A Nanobody Against 50S Ribosomal Protein L17

The surface covered by the nanobody was formed by two helical stretches, a strand and adjoining loops, and it mixed nonpolar side chains with charged ones. It belonged to 50S ribosomal protein L17 from Candidatus Niyogibacteria. All structures and outcomes described here were computed, and none was confirmed by experiment.

Target sequence: MRHRKKGRKFGRVRKTRKAFLKSVLRSFVERGKIETTLARAKTVGSLAEKLVTKAKKGGLSKRREIMFWLTPSQTSKILEISQAFKNRRGGYTRITRTRRREHDKAEMAILEFVK

Starting nanobody: QVQLQESGGGLVQAGGSLRLSCTVSGRTAGFYAMGWFRQAAGKGREFVAAMDRSDGETYHTDSVKGRFTISKDSAKNTMYLQMNSLKPEDTAVYYCAHSVLLAFFGNPDLIRNWGQGTQVTVSS

The predicted pose of the binder on its target:
């Protein structure tokens, strides 16, 4: 019976993806508009819309859920964004495709809060 | 809540200059955008200029580009609109506005915080 020692496991997804998503989401909440890959724009856009919905519902439980993703300052900002959208029922963000990034052909997009 | 106080309006001859000021007081949290709208008699509020407080990025409507400059003094919590080469068409009530996002200056219905307005009159 032969043992194989592998330095690293292939195909294993690292839990640092959530930390990266937090970073991109935080940048989006701060600026209201970011350019990123189309795939990231879709993921972060969905997360941001869920946070706006939670902020509109309010309460301590919802605030704690928002603070998992955002700093205290950014949590206050998303709460104020939600008040600007008080008369809107979803669709708080828009994605606009822009270009392909030359070196890796990634499809790029702008994610922004709707006006 | 956030309170905005404009100053610096007045009467000026065409070609002249004015500097408007907007001082922010009350509760503020995080990074916000500030800017100016104007309203001529019988018209709606028109976007003039805005600035992101975090990085100082600025935007101006085409009709004032090159003539008006928006700036800030963070130590005084004050935003300025330097208006040069004034024209009679610039006559309006100028409103300071505050928003959580710069992008919201594209739609005045999304602006929740306004100053009282200051009159600018440019005579020919």
């Amino acid at each position: 019976m032969r043992h194989r020692k592998k330095g690293r496991k292939f195909g294993r997804v690292r839990k640092t993806r959530k930390a990266f998503l937090k970073s991109v989401l935080r940048s989006f909440v701060e600026r209201g508009k970011i350019e990123t890959t189309l795939a990231r724009a879709k993921t972060v856009g969905s997360l941001a819309e869920k946070l706006v919905t939670k902020a509109k519902k309010g309460g301590l439980s919802k605030r704690r859920e928002i603070m998992f993703w955002l700093t205290p300052s950014q949590t206050s900002k998303i709460l104020e964004i939600s008040q600007a959208f008080k008369n809107r029922r979803g669709g708080y963000t828009r994605i606009t495709r822009t270009r392909r990034r030359e070196h890796d052909k990634a499809e790029m997009a702008i994610l922004e809060f709707v006006k | 809540q956030v309170q905005l106080q404009e100053s610096g309006g007045g009467l000026v001859q065409a070609g002249g200059s004015l500097r408007l000021s907007c001082t922010v007081s009350g509760r503020t949290a995080g990074f916000y955008a500030m800017g100016w709208f104007r309203q001529a008699a019988g018209k709606g509020r028109e976007f003039v200029a805005a600035m992101d407080r975090s990085d100082g990025e600025t935007y101006h409507t085409d009709s004032v580009k090159g003539r008006f400059t928006i700036s800030k003094d963070s130590a005084k919590n004050t935003m300025y609109l330097q208006m040069n080469s004034l024209k009679p068409e610039d006559t309006a009530v100028y409103y300071c506005a505050h928003s959580v996002l710069l992008a919201f200056f594209g739609n005045p219905d999304l602006i929740r915080n306004w100053g009282q307005g200051t009159q600018v009159t440019v005579s020919s």

Residues were numbered sequentially along each chain, without an antibody numbering scheme. In the starting model, the binder's CDR3 supplied most of the contacts, lying across the target's K77 to F85 helix and reaching G32, F113 and K115. Each trial swapped binder residues in the best design so far, called the incumbent.

Trial 1, Y32→W + D55→H, was predicted to improve binding. Neither original residue had held a steady contact. W32 in CDR1 now packed against the target's K77 and E80, and H55 in CDR2 against its R31. The larger indole ring may have bridged a gap, and removing a negative charge near the target's E30 may have helped, but the two effects could not be separated. The variant became the incumbent.

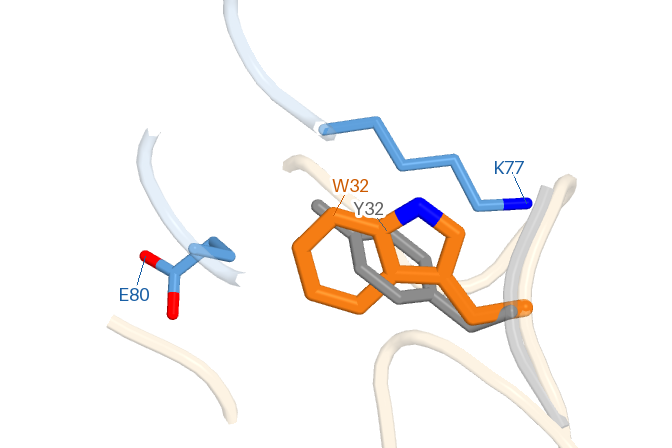
Y32→W beside the target's K77 and E80, with the old side chain in gray, the new one in orange and target residues in blue. Here and below, any dashes link polar atoms that lie close in one sampled model; the text counts only contacts that most of the models share.

In trial 2, V100→P raised the predicted affinity. Like valine, this CDR3 proline lay against the target's K77, E80 and I81. Its backbone also formed a hydrogen bond to K77, and the binder's W32 reached the target's S76. Because proline restricts the backbone, it may have held the loop in a suitable shape while preserving a nonpolar contact. The swap was kept.

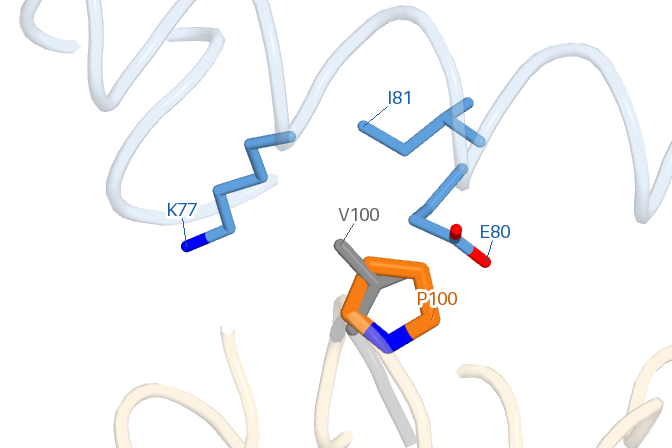
V100→P with the target's K77, E80 and I81.

Trial 3 introduced A103→S + R112→L in CDR3, and the design ranked better. Position 103 only grazed the target's K115 in either form. R112 had formed a salt bridge with the target's E80 and rested on Q83 and A84. Leucine packed against all three, while the binder's H98 gained a hydrogen bond to E80. Nonpolar packing and a new partner for the carboxylate apparently made up for the salt bridge. Both swaps were carried forward.

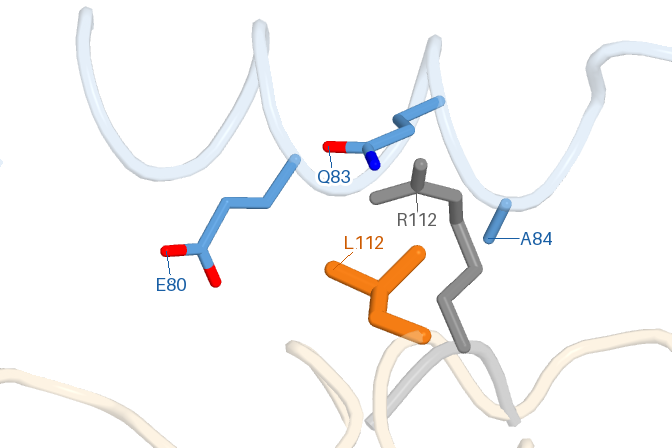
R112→L with the target's E80, Q83 and A84.

Trial 4, S54→F + L101→N, was predicted to impair binding severely. S54 in CDR2 had merely brushed the target's E30, whereas L101 in CDR3 had nestled against G32, I81 and F113. The variant could not be placed on the target with confidence. A polar amide seemed poorly suited to that nonpolar patch, although the bulky phenylalanine could also have contributed.

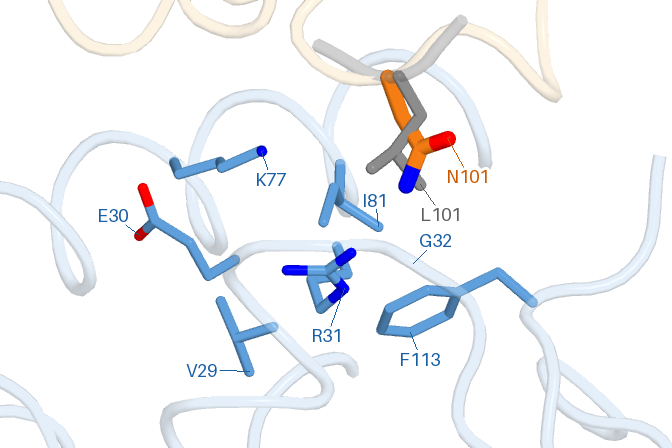
L101→N, laid onto the earlier design's pose, near the target's G32, I81 and F113.

With L101→H + L112→K in trial 5, predicted affinity fell sharply. No reliable pose emerged. Two leucines, one on the target's G32, I81 and F113 and the other on its E80, Q83 and A84, had given way to polar residues, which probably cost nonpolar packing in both places.

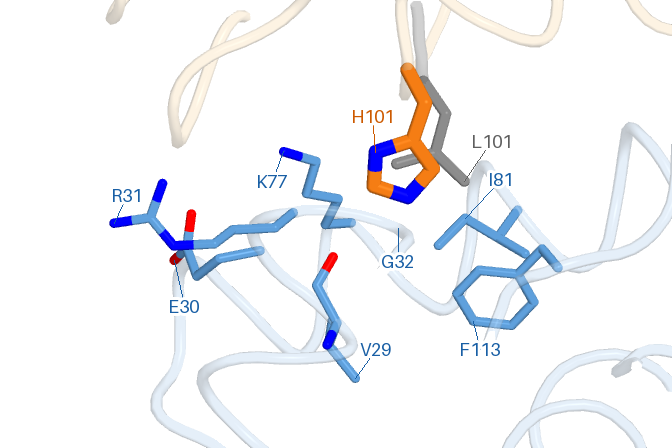
L101→H near the target's G32, I81 and F113.

Trial 6 combined P108→G + L110→V in CDR3 and ranked far worse. Position 108 had no stable contact before or after. L110 had covered the target's A84, F85 and K115, but the shorter valine scarcely reached A84. The binder's F104 also left I81 and F85 for K115. Lost reach, a loop loosened by glycine, or both could have been responsible.

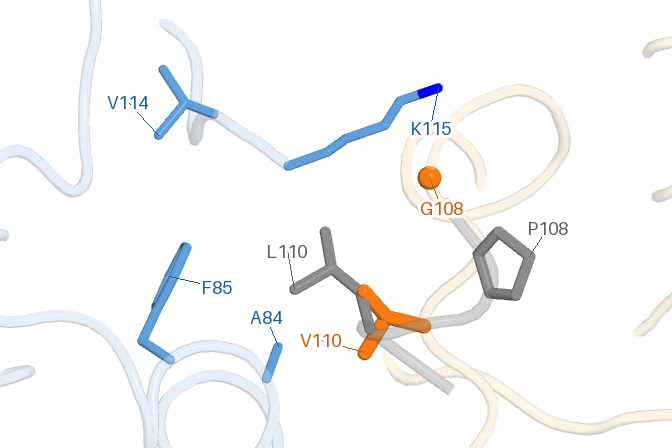
P108→G + L110→V with the target's A84, F85 and K115.

In trial 7, F31→Y was predicted to be tolerated, with essentially no change in rank. Neither ring at this CDR1 position held a steady contact, so the added hydroxyl presumably had little to act on. The binder's N107 settled against the target's K115 without evident benefit, and the incumbent stayed.

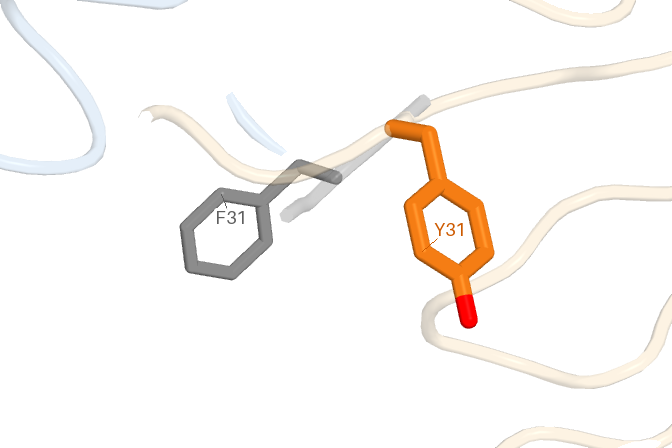
F31→Y, with the old binder laid onto the new pose and no target residue close enough to draw.

The CDR3 pair P100→T + D109→E in trial 8 was predicted to be very damaging. Threonine still lay on the target's E80 and I81, and glutamate, like aspartate, only skimmed A84. The binder's H98, however, lost its hydrogen bond to E80. Removing proline may have relaxed the loop, though the contacts explained little of so large a decline.

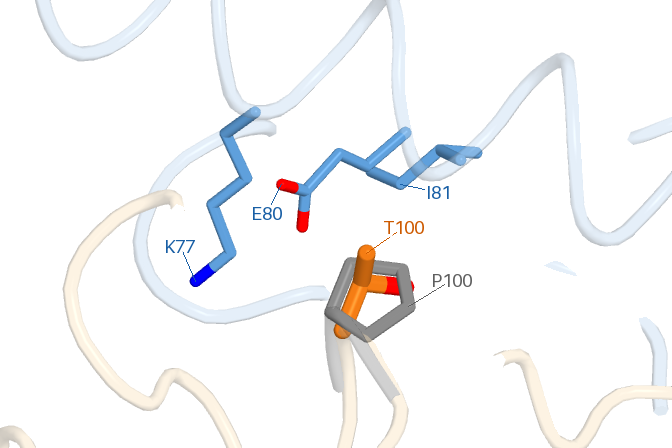
P100→T with the target's K77, E80 and I81.

Trial 9 made the single swap L101→Q, and predicted affinity fell. Glutamine abandoned leucine's contacts with the target's G32, I81 and F113, instead lying against K77 and hydrogen bonding to it. The binder's F104 also lost I81. This isolated change suggested that a new polar bond did not repay the loss of nonpolar packing here.

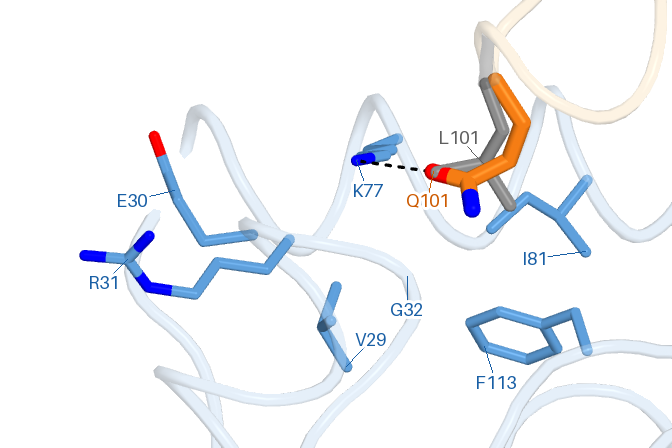
L101→Q with the target's G32, K77, I81 and F113.

Trial 10, the reversal S103→A, left predicted binding about the same. Both small side chains made only glancing contact with the target's K115. Serine stayed in the incumbent, but its apparent neutrality pointed to R112→L as the source of the gain in trial 3.

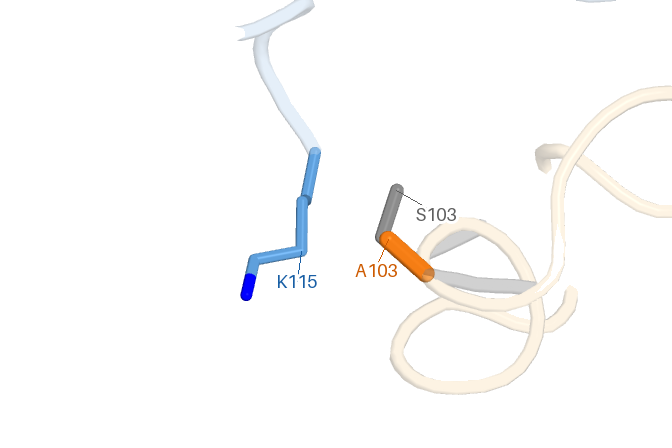
S103→A beside the target's K115.

In trial 11, F104→I + L112→G ranked far worse. The ring of F104 in CDR3 had spanned the target's I81, A84, F85 and F113, and L112 had covered E80, Q83 and A84. The variant had no dependable pose. Isoleucine offered less surface than the ring and glycine no side chain at all, so either swap could have undermined the interface.

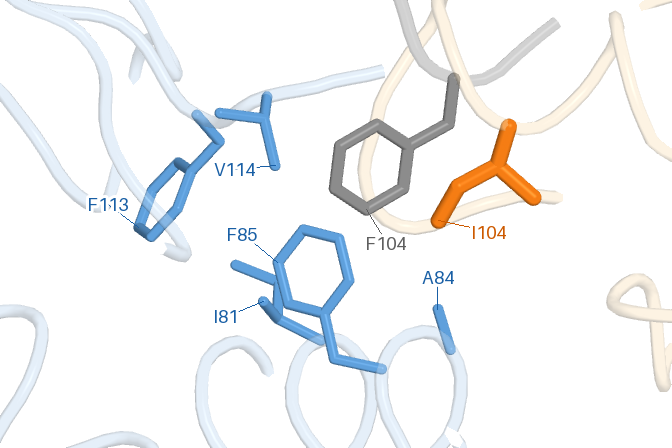
F104→I near the target's I81, A84, F85 and F113.

A steep drop in predicted affinity followed L101→R + L110→M in trial 12. The binding position again became uncertain. Arginine brought a charge to the leucine site on the target's G32, I81 and F113, close to the positive R31 and K77, which was plausibly unfavorable. Methionine's effect at the site on A84, F85 and K115 could not be judged separately.

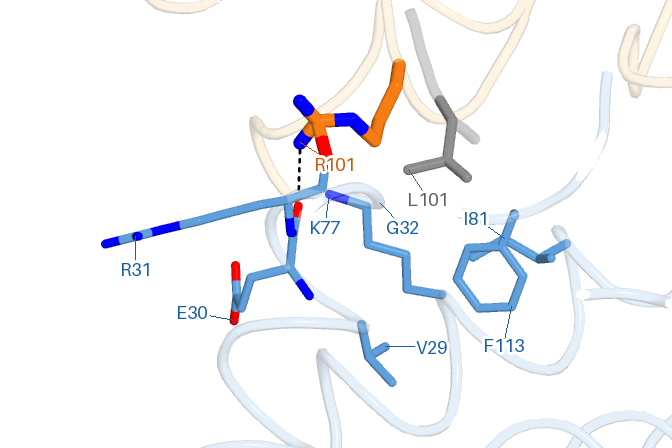
L101→R with the target's R31, G32, K77, I81 and F113.

Trial 13, W32→I + L101→Y, was predicted to impair binding. In the incumbent, W32 donated a hydrogen bond to the target's E80, whereas isoleucine could only pack against K77. Tyrosine kept leucine's partners, added R31 and K77, and hydrogen bonded to the backbone of the target's V29. Yet the binder's H98 lost its bond to E80 and F104 lost I81. The gains at one position seemed to be outweighed by losses around it.

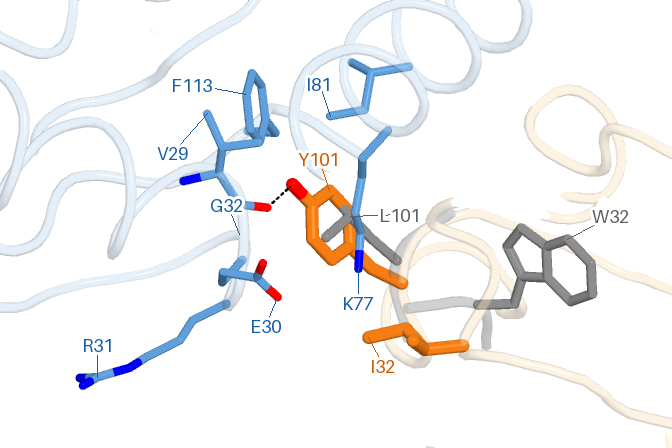
W32→I + L101→Y with the target's V29, R31, G32, K77, I81 and F113.

For H98→K + L101→Y in trial 14, the predicted loss of affinity was large. Lysine replaced histidine's hydrogen bond to the target's E80 with a salt bridge, and tyrosine again extended to the V29 backbone. Meanwhile the binder's F104 came off A84 and F85, and L112 came off E80. The longer side chains may have displaced CDR3 from the helix.

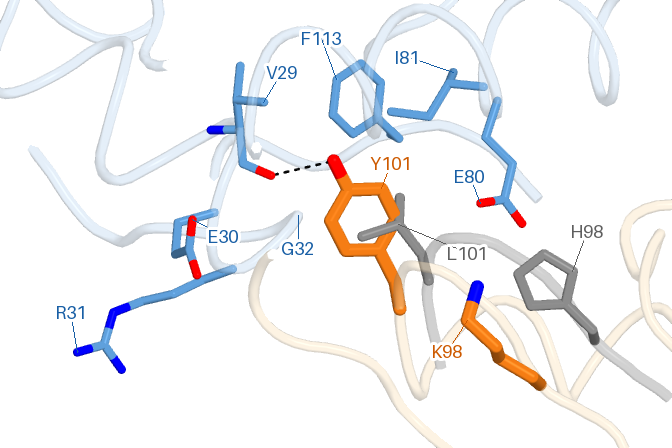
H98→K + L101→Y with the target's V29, G32, E80, I81 and F113.

Trial 15 tested H98→S + L101→V, which ranked much worse. Serine did not maintain histidine's bond to the target's E80, and valine kept I81 and F113 but lost G32. The binder's P100 gained contact with K77, while L112 lost E80. Both replacements were probably too short, although their shares of the decline were unknown.

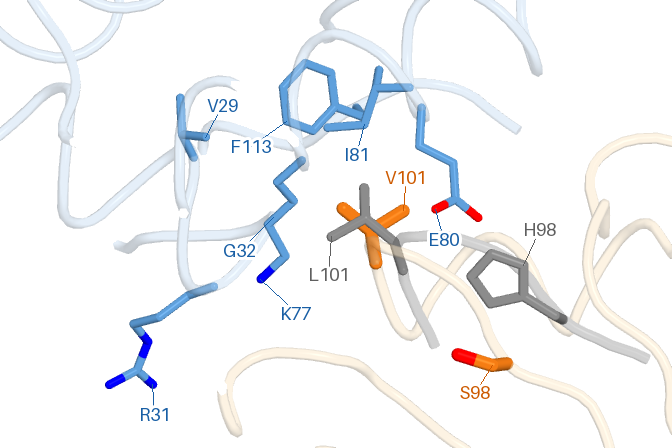
H98→S + L101→V with the target's G32, E80, I81 and F113.

In trial 16, L101→W + L110→N was predicted to be strongly damaging. Tryptophan retained leucine's contacts, added the target's R31 and K77, and bonded to the V29 backbone. Asparagine lost A84 and F85 and hardly met K115. The binder's E57 gained a salt bridge to R31, but its R27 approached the target's like-charged R63, P100 left I81, and F104 left A84 and F85. As with tyrosine, a large ring at 101 accompanied poorer packing by F104, suggesting crowding, though asparagine may have added to the harm.

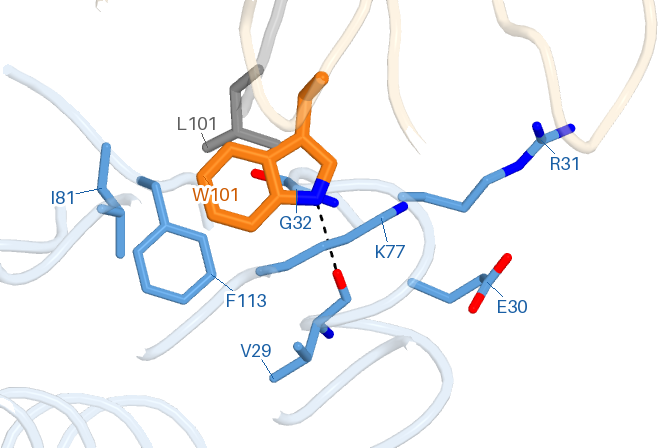
L101→W with the target's V29, R31, G32, K77, I81 and F113.

Predicted affinity dropped steeply in trial 17 with F31→K + P100→E. No trustworthy pose was found. F31 had lacked a steady contact, but P100 had rested on the target's E80 and I81. Glutamate there would have removed the backbone restraint and set one negative charge near another, a possible cause alongside the new lysine.

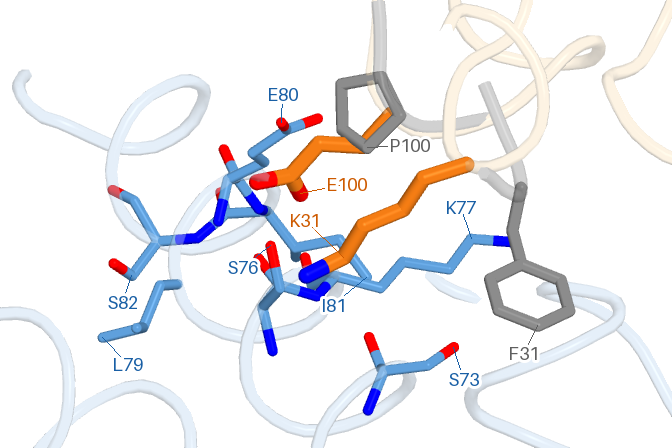
F31→K + P100→E, laid onto the earlier design's pose, near the target's K77, E80 and I81.

Trial 18, F31→K + N107→D, ranked far below the incumbent. Position 31 remained without a stable contact, and aspartate in CDR3, like asparagine, only brushed the target's K115. The binder's H98 lost its bond to E80, but the contacts otherwise offered no explanation. Since F31→K featured in two large declines and F31→Y was neutral, an aromatic ring might have supported the binder's own loops.

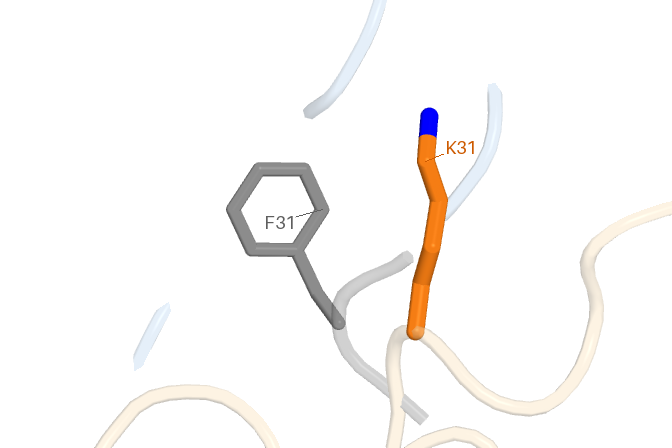
F31→K, with the old binder laid onto the new pose and no target residue near enough to show.

Trial 19, L112→I, made no appreciable difference to predicted binding. Isoleucine covered the target's E80, Q83 and A84 just as leucine had, suggesting that either aliphatic shape suited the site. The incumbent was retained.

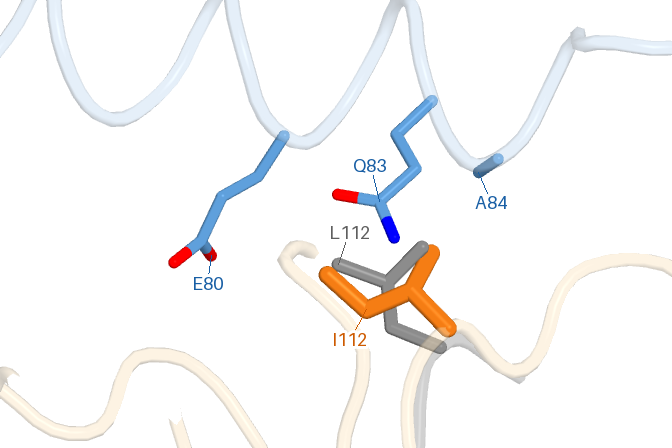
L112→I with the target's E80, Q83 and A84.

The best design overall was that of trial 3, carrying Y32→W + D55→H + V100→P + A103→S + R112→L. It ranked far better than the start, and its interface was predicted with confidence.

Final nanobody: QVQLQESGGGLVQAGGSLRLSCTVSGRTAGFWAMGWFRQAAGKGREFVAAMDRSHGETYHTDSVKGRFTISKDSAKNTMYLQMNSLKPEDTAVYYCAHSPLLSFFGNPDLILNWGQGTQVTVSS

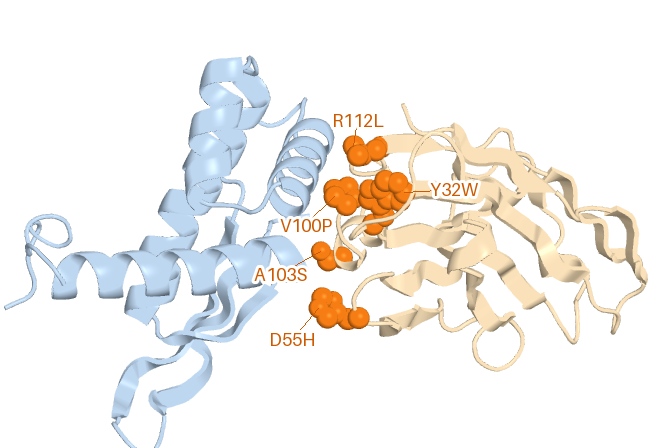
The whole final complex, with the target in pale blue, the binder in pale orange and side chains differing from the start as orange spheres.

The predictions favored a binder that covered the target's I81, A84, F85 and F113 with closely fitted nonpolar side chains. In CDR3, that meant leucine at 101, phenylalanine at 104, leucine at 110, and leucine or isoleucine at 112, with proline at 100 lying against the helix. The target's E80 was best served by hydrogen bonds from the binder's W32 and H98. Position 103 accepted alanine or serine, and position 31 either phenylalanine or tyrosine. Although many swaps were tested only in pairs, the predictions argued against polar, smaller or bulkier residues at 101, shorter side chains at 104, 110 and 112, loss of proline at 100, lysine at 31, and new polar bonds gained at the expense of CDR3 packing.